A binder for this site on CutA, a divalent-cation tolerance protein from Comamonadaceae, has to cope with mixed chemistry. Acidic and basic side chains lie among aromatic and aliphatic ones, across helices, strands and loops. Burying such a surface means displacing water while still finding partners for its polar groups.

The target sequence is: MSLLIVFTTVGNEADAHRLAEIALAKRLTACVHIDSIESLYEWQGAMVNEREWRIAFKTDAAHCTMLQSVLAEHHPYDIPAIYAVSAVHVAAPFAQWLGSTLSEKP

The starting design, a helical minibinder of 92 residues, is: GPSREELRRDEARFLEAAEELLADYDEEAAELYEEGRETGDREEMEENFRELRRRHRRRARALQEAFLARYPGYRSPALVRAFHRIRRGYLQ

This is the structural model for those sequences.
Amino acid sequence: MSLLIVFTTVGNEADAHRLAEIALAKRLTACVHIDSIESLYEWQGAMVNEREWRIAFKTDAAHCTMLQSVLAEHHPYDIPAIYAVSAVHVAAPFAQWLGSTLSEKP
Amino acid sequence: GPSREELRRDEARFLEAAEELLADYDEEAAELYEEGRETGDREEMEENFRELRRRHRRRARALQEAFLARYPGYRSPALVRAFHRIRRGYLQ
Repeated sequence: MSLLIVFTTVGNEADAHRLAEIALAKRLTACVHIDSIESLYEWQGAMVNEREWRIAFKTDAAHCTMLQSVLAEHHPYDIPAIYAVSAVHVAAPFAQWLGSTLSEKP
Repeated sequence: GPSREELRRDEARFLEAAEELLADYDEEAAELYEEGRETGDREEMEENFRELRRRHRRRARALQEAFLARYPGYRSPALVRAFHRIRRGYLQ
């Protein structure tokens, strides 16, 4: 059992909730965290600072590719940041819950 | 060419219009989400969001192109930030 966490960011709260609900309804994620964040980066020689909403989708290897595809399809950005990280350790009760939740049909 | 005072005025107007454009998107997005939640019609909500994104992209491109037509080489930190923000993560 491996936990994958897929991240993406959007520019407003409505889009964050919309994407989370699409993924949950399709059973591509077991739970979603939404954070209000500040994004800082340099672009064309200037510092850019903006508020975004980061969405963390808890999923697994079996659902990750479809999840990323669905997120890209419904994403408000032309070139969204969508990436995944793998958990090196997962507490057994959470791993069991994740597996059973993702095995349920929508 | 345009004077420094015209440039400052036009930049201020651009920055204000950019903030209005972003706020308009956010307001409509919130309305569309609430409407979709109330109706339960996800397909209709997604179509409305696609149209919102298309309209926003057209307006953002038009706003940026109009400014650059008058001031093609001019940049400031505020202007660069605004160009990036109105494209909502568009990196091309």

Every structure and outcome here comes from prediction, and no binding was measured. Each candidate is compared with the parent, the best design up to that point. Replacements are always in the binder.

## Positions 33, 49, 81 and 85

What does Y33R/F49L/R81W/R85G do across the three helices? The candidate comes out far behind in the prediction. In the parent, Y33 lies against target A14, H17, R18 and E21, hydrogen-bonding to the last, while F49 covers target D15 and R18. The candidate cannot be placed reliably, so its contacts are unknown and no single replacement can be blamed.

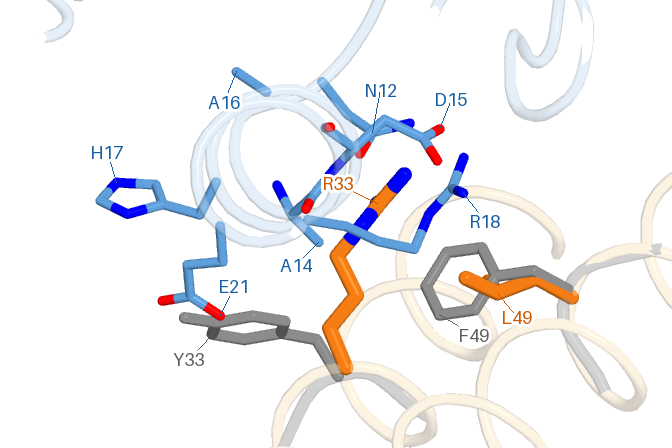
Y33R and F49L, overlaid on the parent's pose near target D15, R18 and E21, with old side chains gray, new ones orange and target residues blue. Here and below, any dashes link polar atoms that lie close in one sampled model; the text goes by what most predictions agree on, which may be fewer bonds.

## Positions 25 and 81

How does Y25H/R81W, in helices 1 and 3, fare? It is predicted to bind worse. Binder Y25 gives up its hydrogen bond to target D15. The tryptophan spreads over target Y41, W43, V48 and E50, but lacks the arginine's hydrogen bond to the target N49 backbone. Neighbouring binder residues V80 and H84 lose some packing, perhaps because the large ring crowds them.

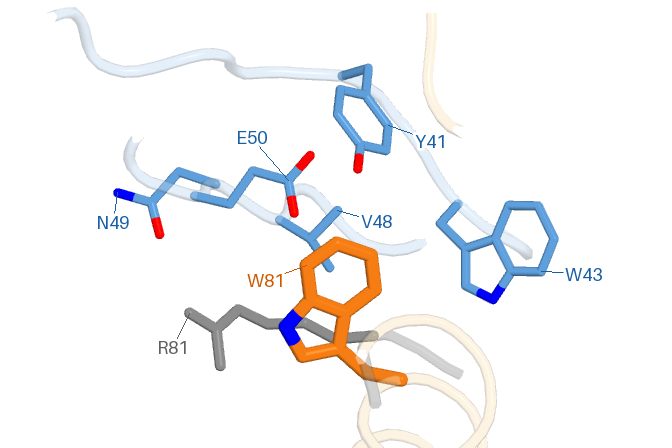
R81W beside target Y41, W43, V48, N49 and E50.

## Positions 46 and 49

Can helix 2 take E46R/F49R? This candidate underperforms heavily in silico, with no dependable bound arrangement. The parent's E46 forms a salt bridge with target R18 and a hydrogen bond with target H74, and F49 also rests on R18. Surrounding that arginine with positive charge is a plausible cause.

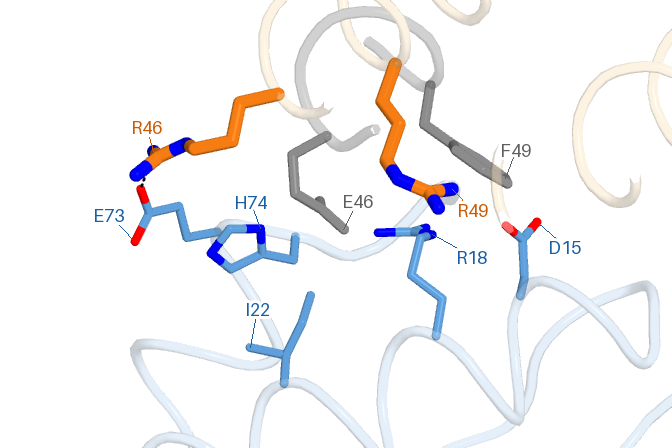
E46R and F49R near target D15, R18, I22 and H74.

## Position 49

What about F49L alone? It comes out behind in the prediction, and again the binder's placement is uncertain. Leucine keeps this helix 2 position hydrophobic, so the inference is that target D15 and R18 suit phenylalanine's broad, flat ring. Aromatic faces often pair well with arginine.

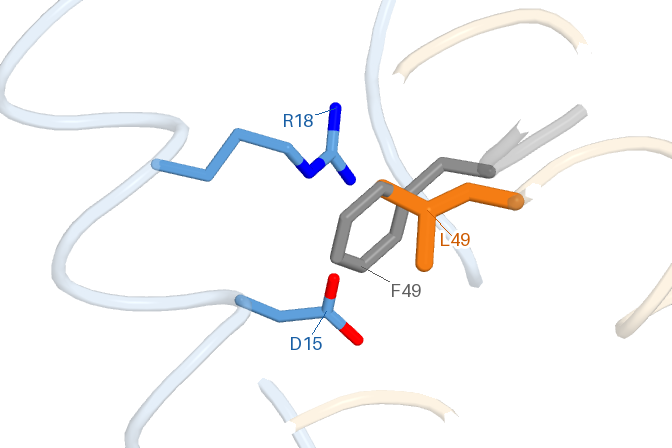
F49L next to target D15 and R18.

## Position 90

What follows from Y90R in the binder's C-terminal loop? The candidate is predicted to bind better. The tyrosine rested against target D78, whereas the arginine hydrogen-bonds to target Y41. Elsewhere, binder R85 gains a salt bridge with target E50, and binder D26 meets target N12. A flexible cation may suit this acidic neighbourhood. Y90R is carried forward.

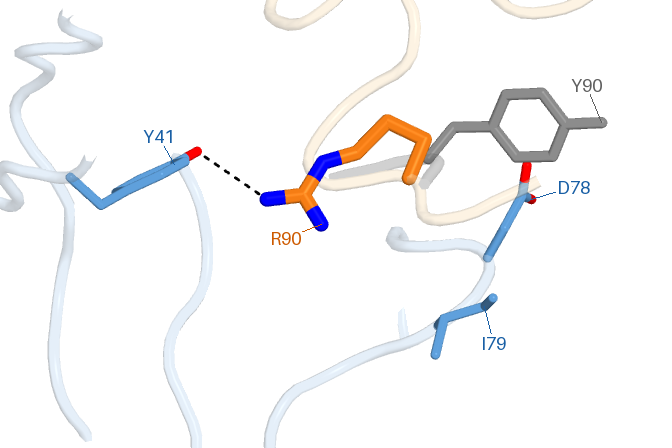
Y90R among target Y41, D78 and I79.

## Positions 20, 58, 82 and 85

Where does E20A/R58E/A82M/R85L, spanning all three helices, leave the design? It comes out ahead in the prediction. Binder positions 20, 58 and 82 have no lasting contact with the target before or after. At 85, a salt bridge to target E50 gives way to leucine packing against the same residue, and binder R90 gains a hydrogen bond to target Y77. That salt bridge is evidently dispensable here, though the gain cannot be assigned to one replacement. All four enter the parent.

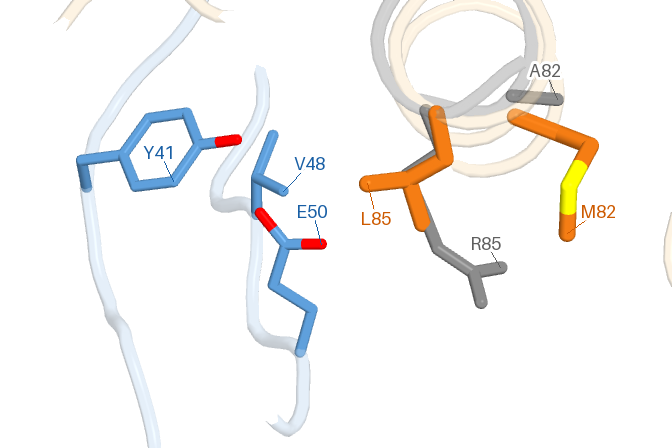
R85L and A82M, shown with target Y41, V48 and E50.

## Positions 53 and 90

What happens with R53V/R90Y, in helix 2 and the terminal loop? Predicted binding is much worse. Valine keeps the contact with target P76 and removes a positive charge close to target R18, which looks helpful. However, binder R90 now has salt bridges to target E50 and E52 and a hydrogen bond to target Y77, and tyrosine trades these for contact with target W43. That loss fits the earlier Y90R result, although R53V may contribute.

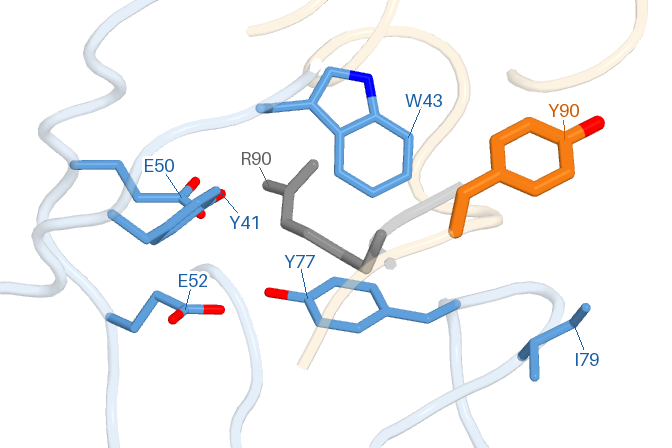
R90Y with target W43, E50, E52 and Y77.

## Position 81

Does R81Q in helix 3 make a difference? It underperforms in silico. Glutamine keeps both the packing against target V48 and the hydrogen bond to the target N49 backbone, so the contacts do not explain the drop. Arginine's charge or length may matter.

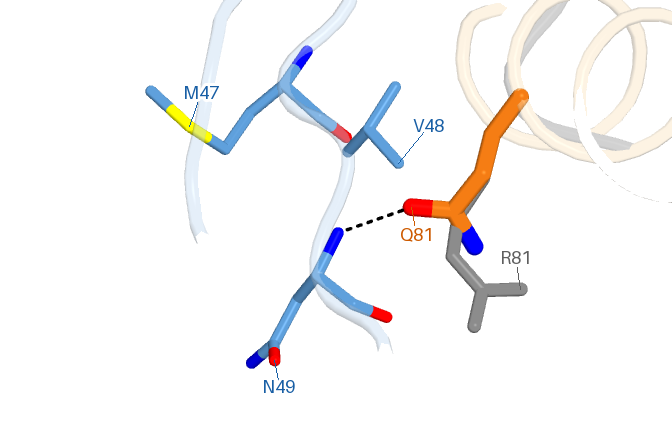
R81Q alongside target M47, V48 and N49.

## Positions 26, 37, 42 and 81

How does the prediction treat D26S/R37Y/R42W/R81I? The candidate falls behind the parent. In helix 1, serine loses the aspartate's hydrogen bond to target N12, and the new tyrosine only grazes target E21. In helix 2, tryptophan keeps contact with target E21 but not I22. Isoleucine touches target A46 and V48, yet its side chain cannot hydrogen-bond to the N49 backbone. The lost polar contacts may outweigh the new packing.

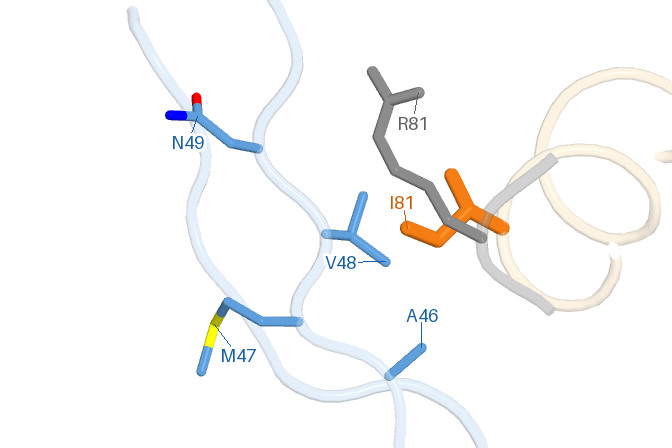
R81I facing target A46, V48 and N49.

## Position 85

What is the effect of L85H in helix 3? It is predicted to bind far worse. Leucine simply leans on target E50, while histidine hydrogen-bonds to it and also reaches target V48. Meanwhile, binder R90 loses its hydrogen bond to target Y77. The histidine may disturb R90, which also pairs with E50. An added hydrogen bond need not improve the interface as a whole.

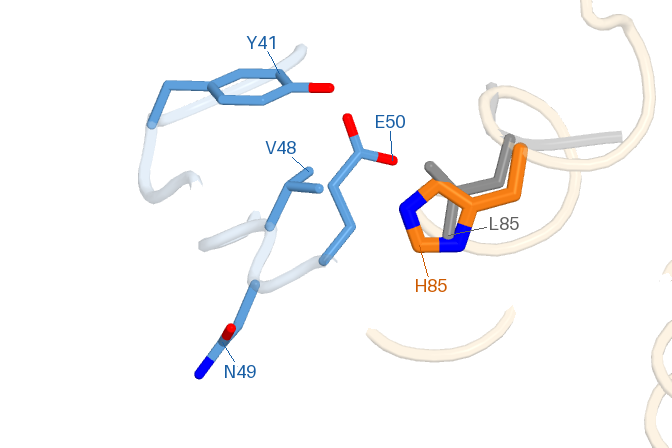
L85H near target Y41, V48, N49 and E50.

## Positions 26, 29, 49 and 89

How does D26R/A29K/F49R/G89A compare? It trails by a wide margin in the prediction, and no trustworthy complex emerges. In the parent, D26 and A29 of helix 1 sit by target N12, and loop residue G89 makes a backbone hydrogen bond with target I79. The candidate adds positive charge facing the helix that carries target R18. It also removes binder F49, whose replacement alone was enough to unsettle the starting pose.

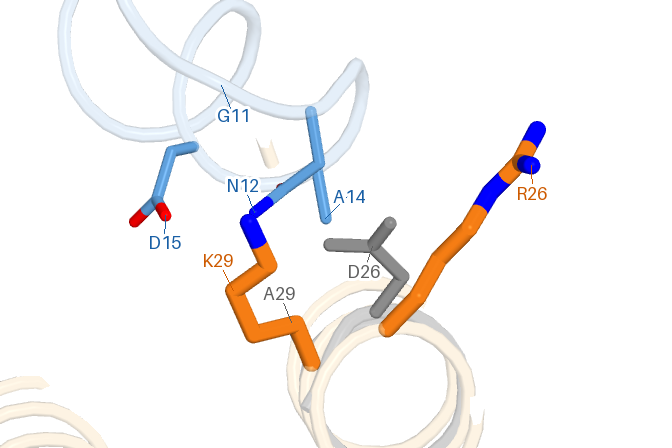
D26R and A29K, superimposed on the parent's pose by target G11, N12, A14 and D15.

## Positions 30, 37, 42 and 81

What comes of A30Y/R37H/R42K/R81H? The candidate underperforms badly in silico. In helix 1, position 30 still only brushes target A14, and the histidine at 37 gains a hydrogen bond to target E21. Lysine at 42 lets go of target E21 and I22, while histidine at 81 keeps target V48 but loses the N49 backbone bond. Binder R90 also loses its bonds to target E50 and Y77. The damage may well be shared.

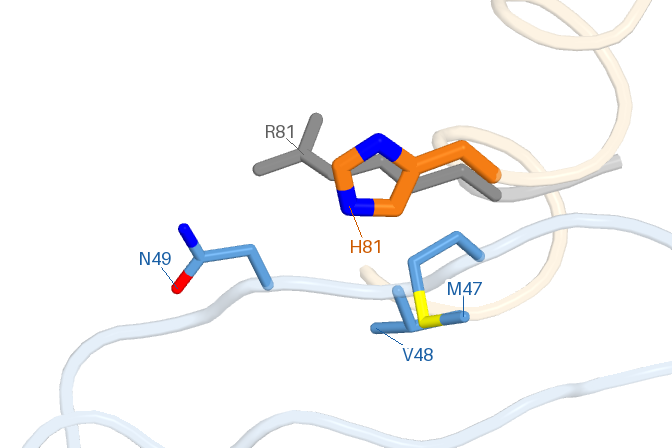
R81H with target M47, V48 and N49.

## Positions 26, 46, 53 and 84

And D26Q/E46Q/R53Y/H84M? This set lands far behind in the prediction. In helix 2, E46Q reduces the salt bridge with target R18 to a hydrogen bond and loses the bond to target H74. Binder positions 26 and 84 give up hydrogen bonds to target N12 and Y41, respectively. The new tyrosine bonds to target D15 and R18, apparently without compensating. The result fits a need for an acid at 46, but does not isolate it.

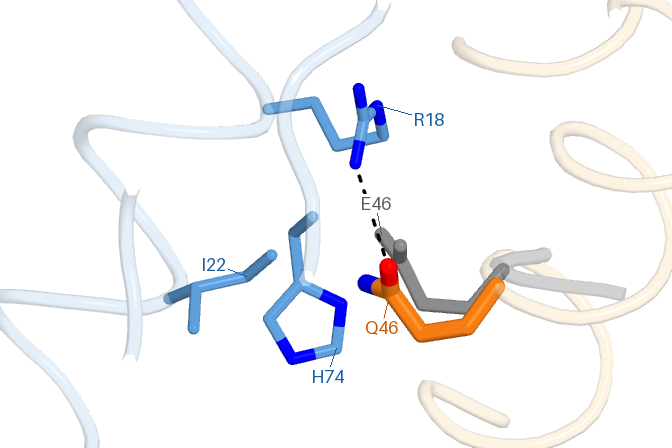
E46Q among target R18, I22 and H74.

## Position 84

How does H84F in helix 3 perform? It is predicted to bind worse. Both rings nestle against target Y41, W43 and V48, but only histidine can hydrogen-bond to Y41. Binder F49 also slips off target D15. Although the target patch is largely hydrophobic, it seems to favor a ring with a polar edge.

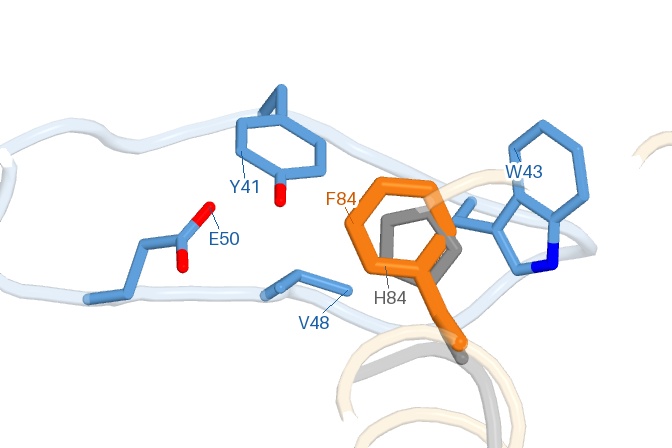
H84F against target Y41, W43 and V48.

## Position 77

What does P77Y change in helix 3? The candidate comes out behind in silico. The proline hardly reaches target A46, and tyrosine makes fuller contact, but binder R90 loses its hydrogen bond to target Y77. Proline may help set the start of this helix, though the contacts leave the cause open.

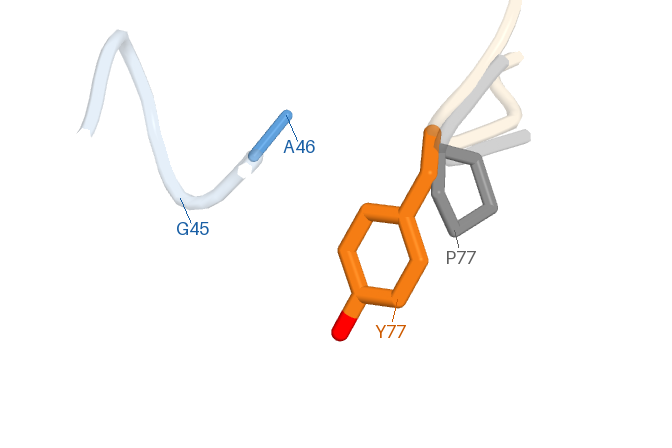
P77Y beside target G45 and A46.

## Position 25

How does helix 1 respond to Y25K? The candidate is about level with the parent in the prediction, and is not carried forward. The hydrogen bond to target D15 disappears, and lysine only skims target N12. Binder R88 picks up target E50 and Y77 as binder R90 leaves Y77. The D15 bond thus appears expendable, which points tentatively to R81W in the earlier Y25H/R81W result.

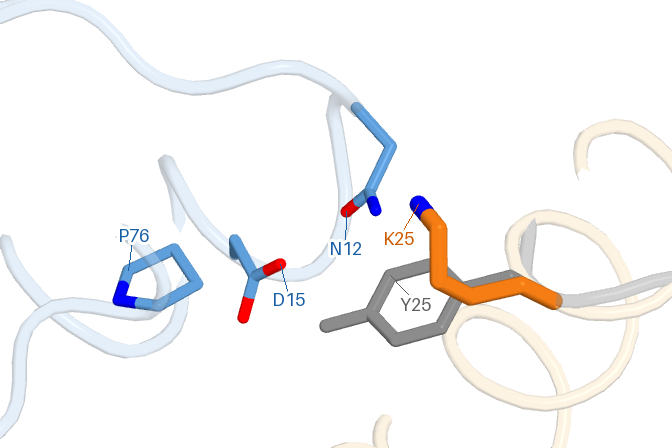
Y25K near target N12, D15 and P76.

## Positions 30, 33, 42 and 88

What is the outcome of A30G/Y33I/R42Q/R88Y? Predicted binding is far worse. Isoleucine at 33 touches target A14 and R18, but loses the tyrosine's contact with H17 and hydrogen bond to E21. Glutamine at 42 keeps target I22 but not E21, and positions 30 and 88 stay at the fringe. Losing the tyrosine is a plausible cause, and glycine may also loosen helix 1.

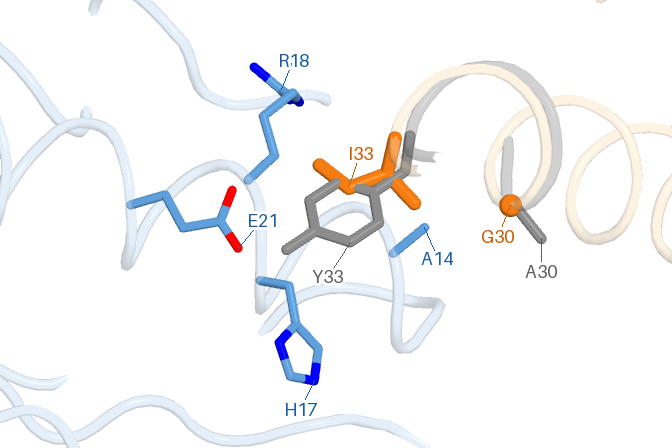
Y33I and A30G opposite target A14, H17, R18 and E21.

## Positions 42 and 80

What does R42L/V80I do in helices 2 and 3? It outperforms the parent in silico. Isoleucine lies against target W43 and A46 as valine did, and its extra carbon may fill the space better. Leucine only grazes target E21 and A25, where arginine rested on E21 and I22. Binder M45 gains contact with target R18, while hydrogen bonds from binder D26 and R90 to target N12 and Y77 disappear. Neither replacement is tested alone, and both are kept.

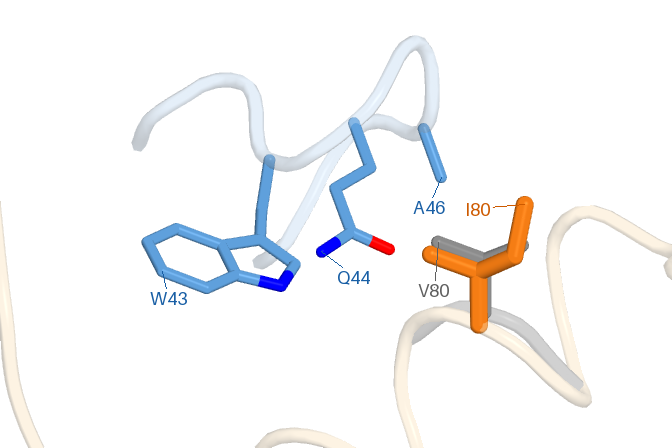
V80I next to target W43, Q44 and A46.

## Positions 64 and 91

How does Q64R/L91P fare? It comes out behind in the prediction. Position 64 in helix 2 has no persistent target contact either way, and proline in the terminal loop loses leucine's light touch on target Y41 and I79. So small a change in contacts explains little, though proline could restrict the backbone near binder G89 and R90.

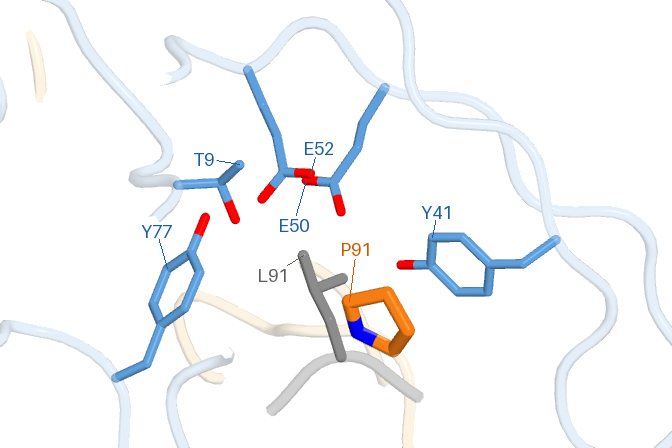
L91P with target Y41, E50, E52 and Y77.

## What the target favors

The best design combines Y90R, E20A/R58E/A82M/R85L and R42L/V80I. It comes out far ahead of the start in the prediction, with a confidently modelled interface.

Its sequence is: GPSREELRRDEARFLEAAEALLADYDEEAAELYEEGRETGDLEEMEENFRELRRRHRERARALQEAFLARYPGYRSPALIRMFHLIRRGRLQ

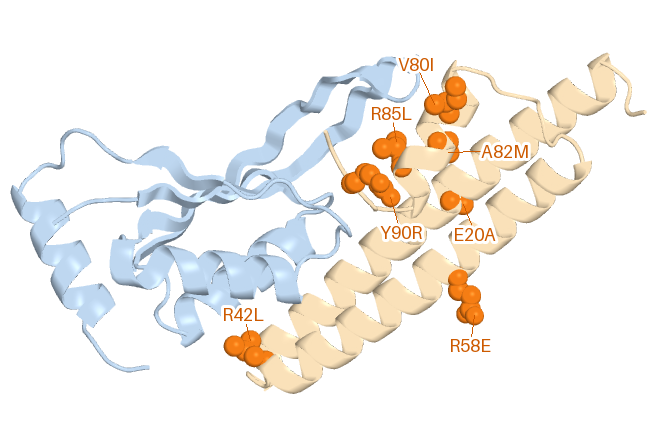
The whole final complex, with the target pale blue, the binder pale orange and side chains that differ from the start as orange spheres.

Around target R18, the predictions favor aromatic rings and a complementary acid. Binder F49 covers target D15 and R18, Y33 bonds to target E21, and E46 pairs with target R18 and H74, with binder M45 alongside. Of these, only F49 is tested by a lone replacement. Binder position 25 is more forgiving.

On the target's strands, the predictions favor hydrophobic packing joined to specific polar contacts. That means binder I80 against target W43 and A46, arginine at 81 by the target N49 backbone, histidine at 84 bonding to target Y41, and leucine rather than histidine at 85.

At the target's loop, binder R57 pairs with D78 and the P76 backbone, and binder G89 bonds to the I79 backbone. Arginine is favored over tyrosine at binder position 90, although its partners shift and it is not among the final design's main contacts.

The predictions argue against adding positive charge near target R18, removing the ring at binder position 49, and replacing R81 or H84, even with side chains that keep the same packing.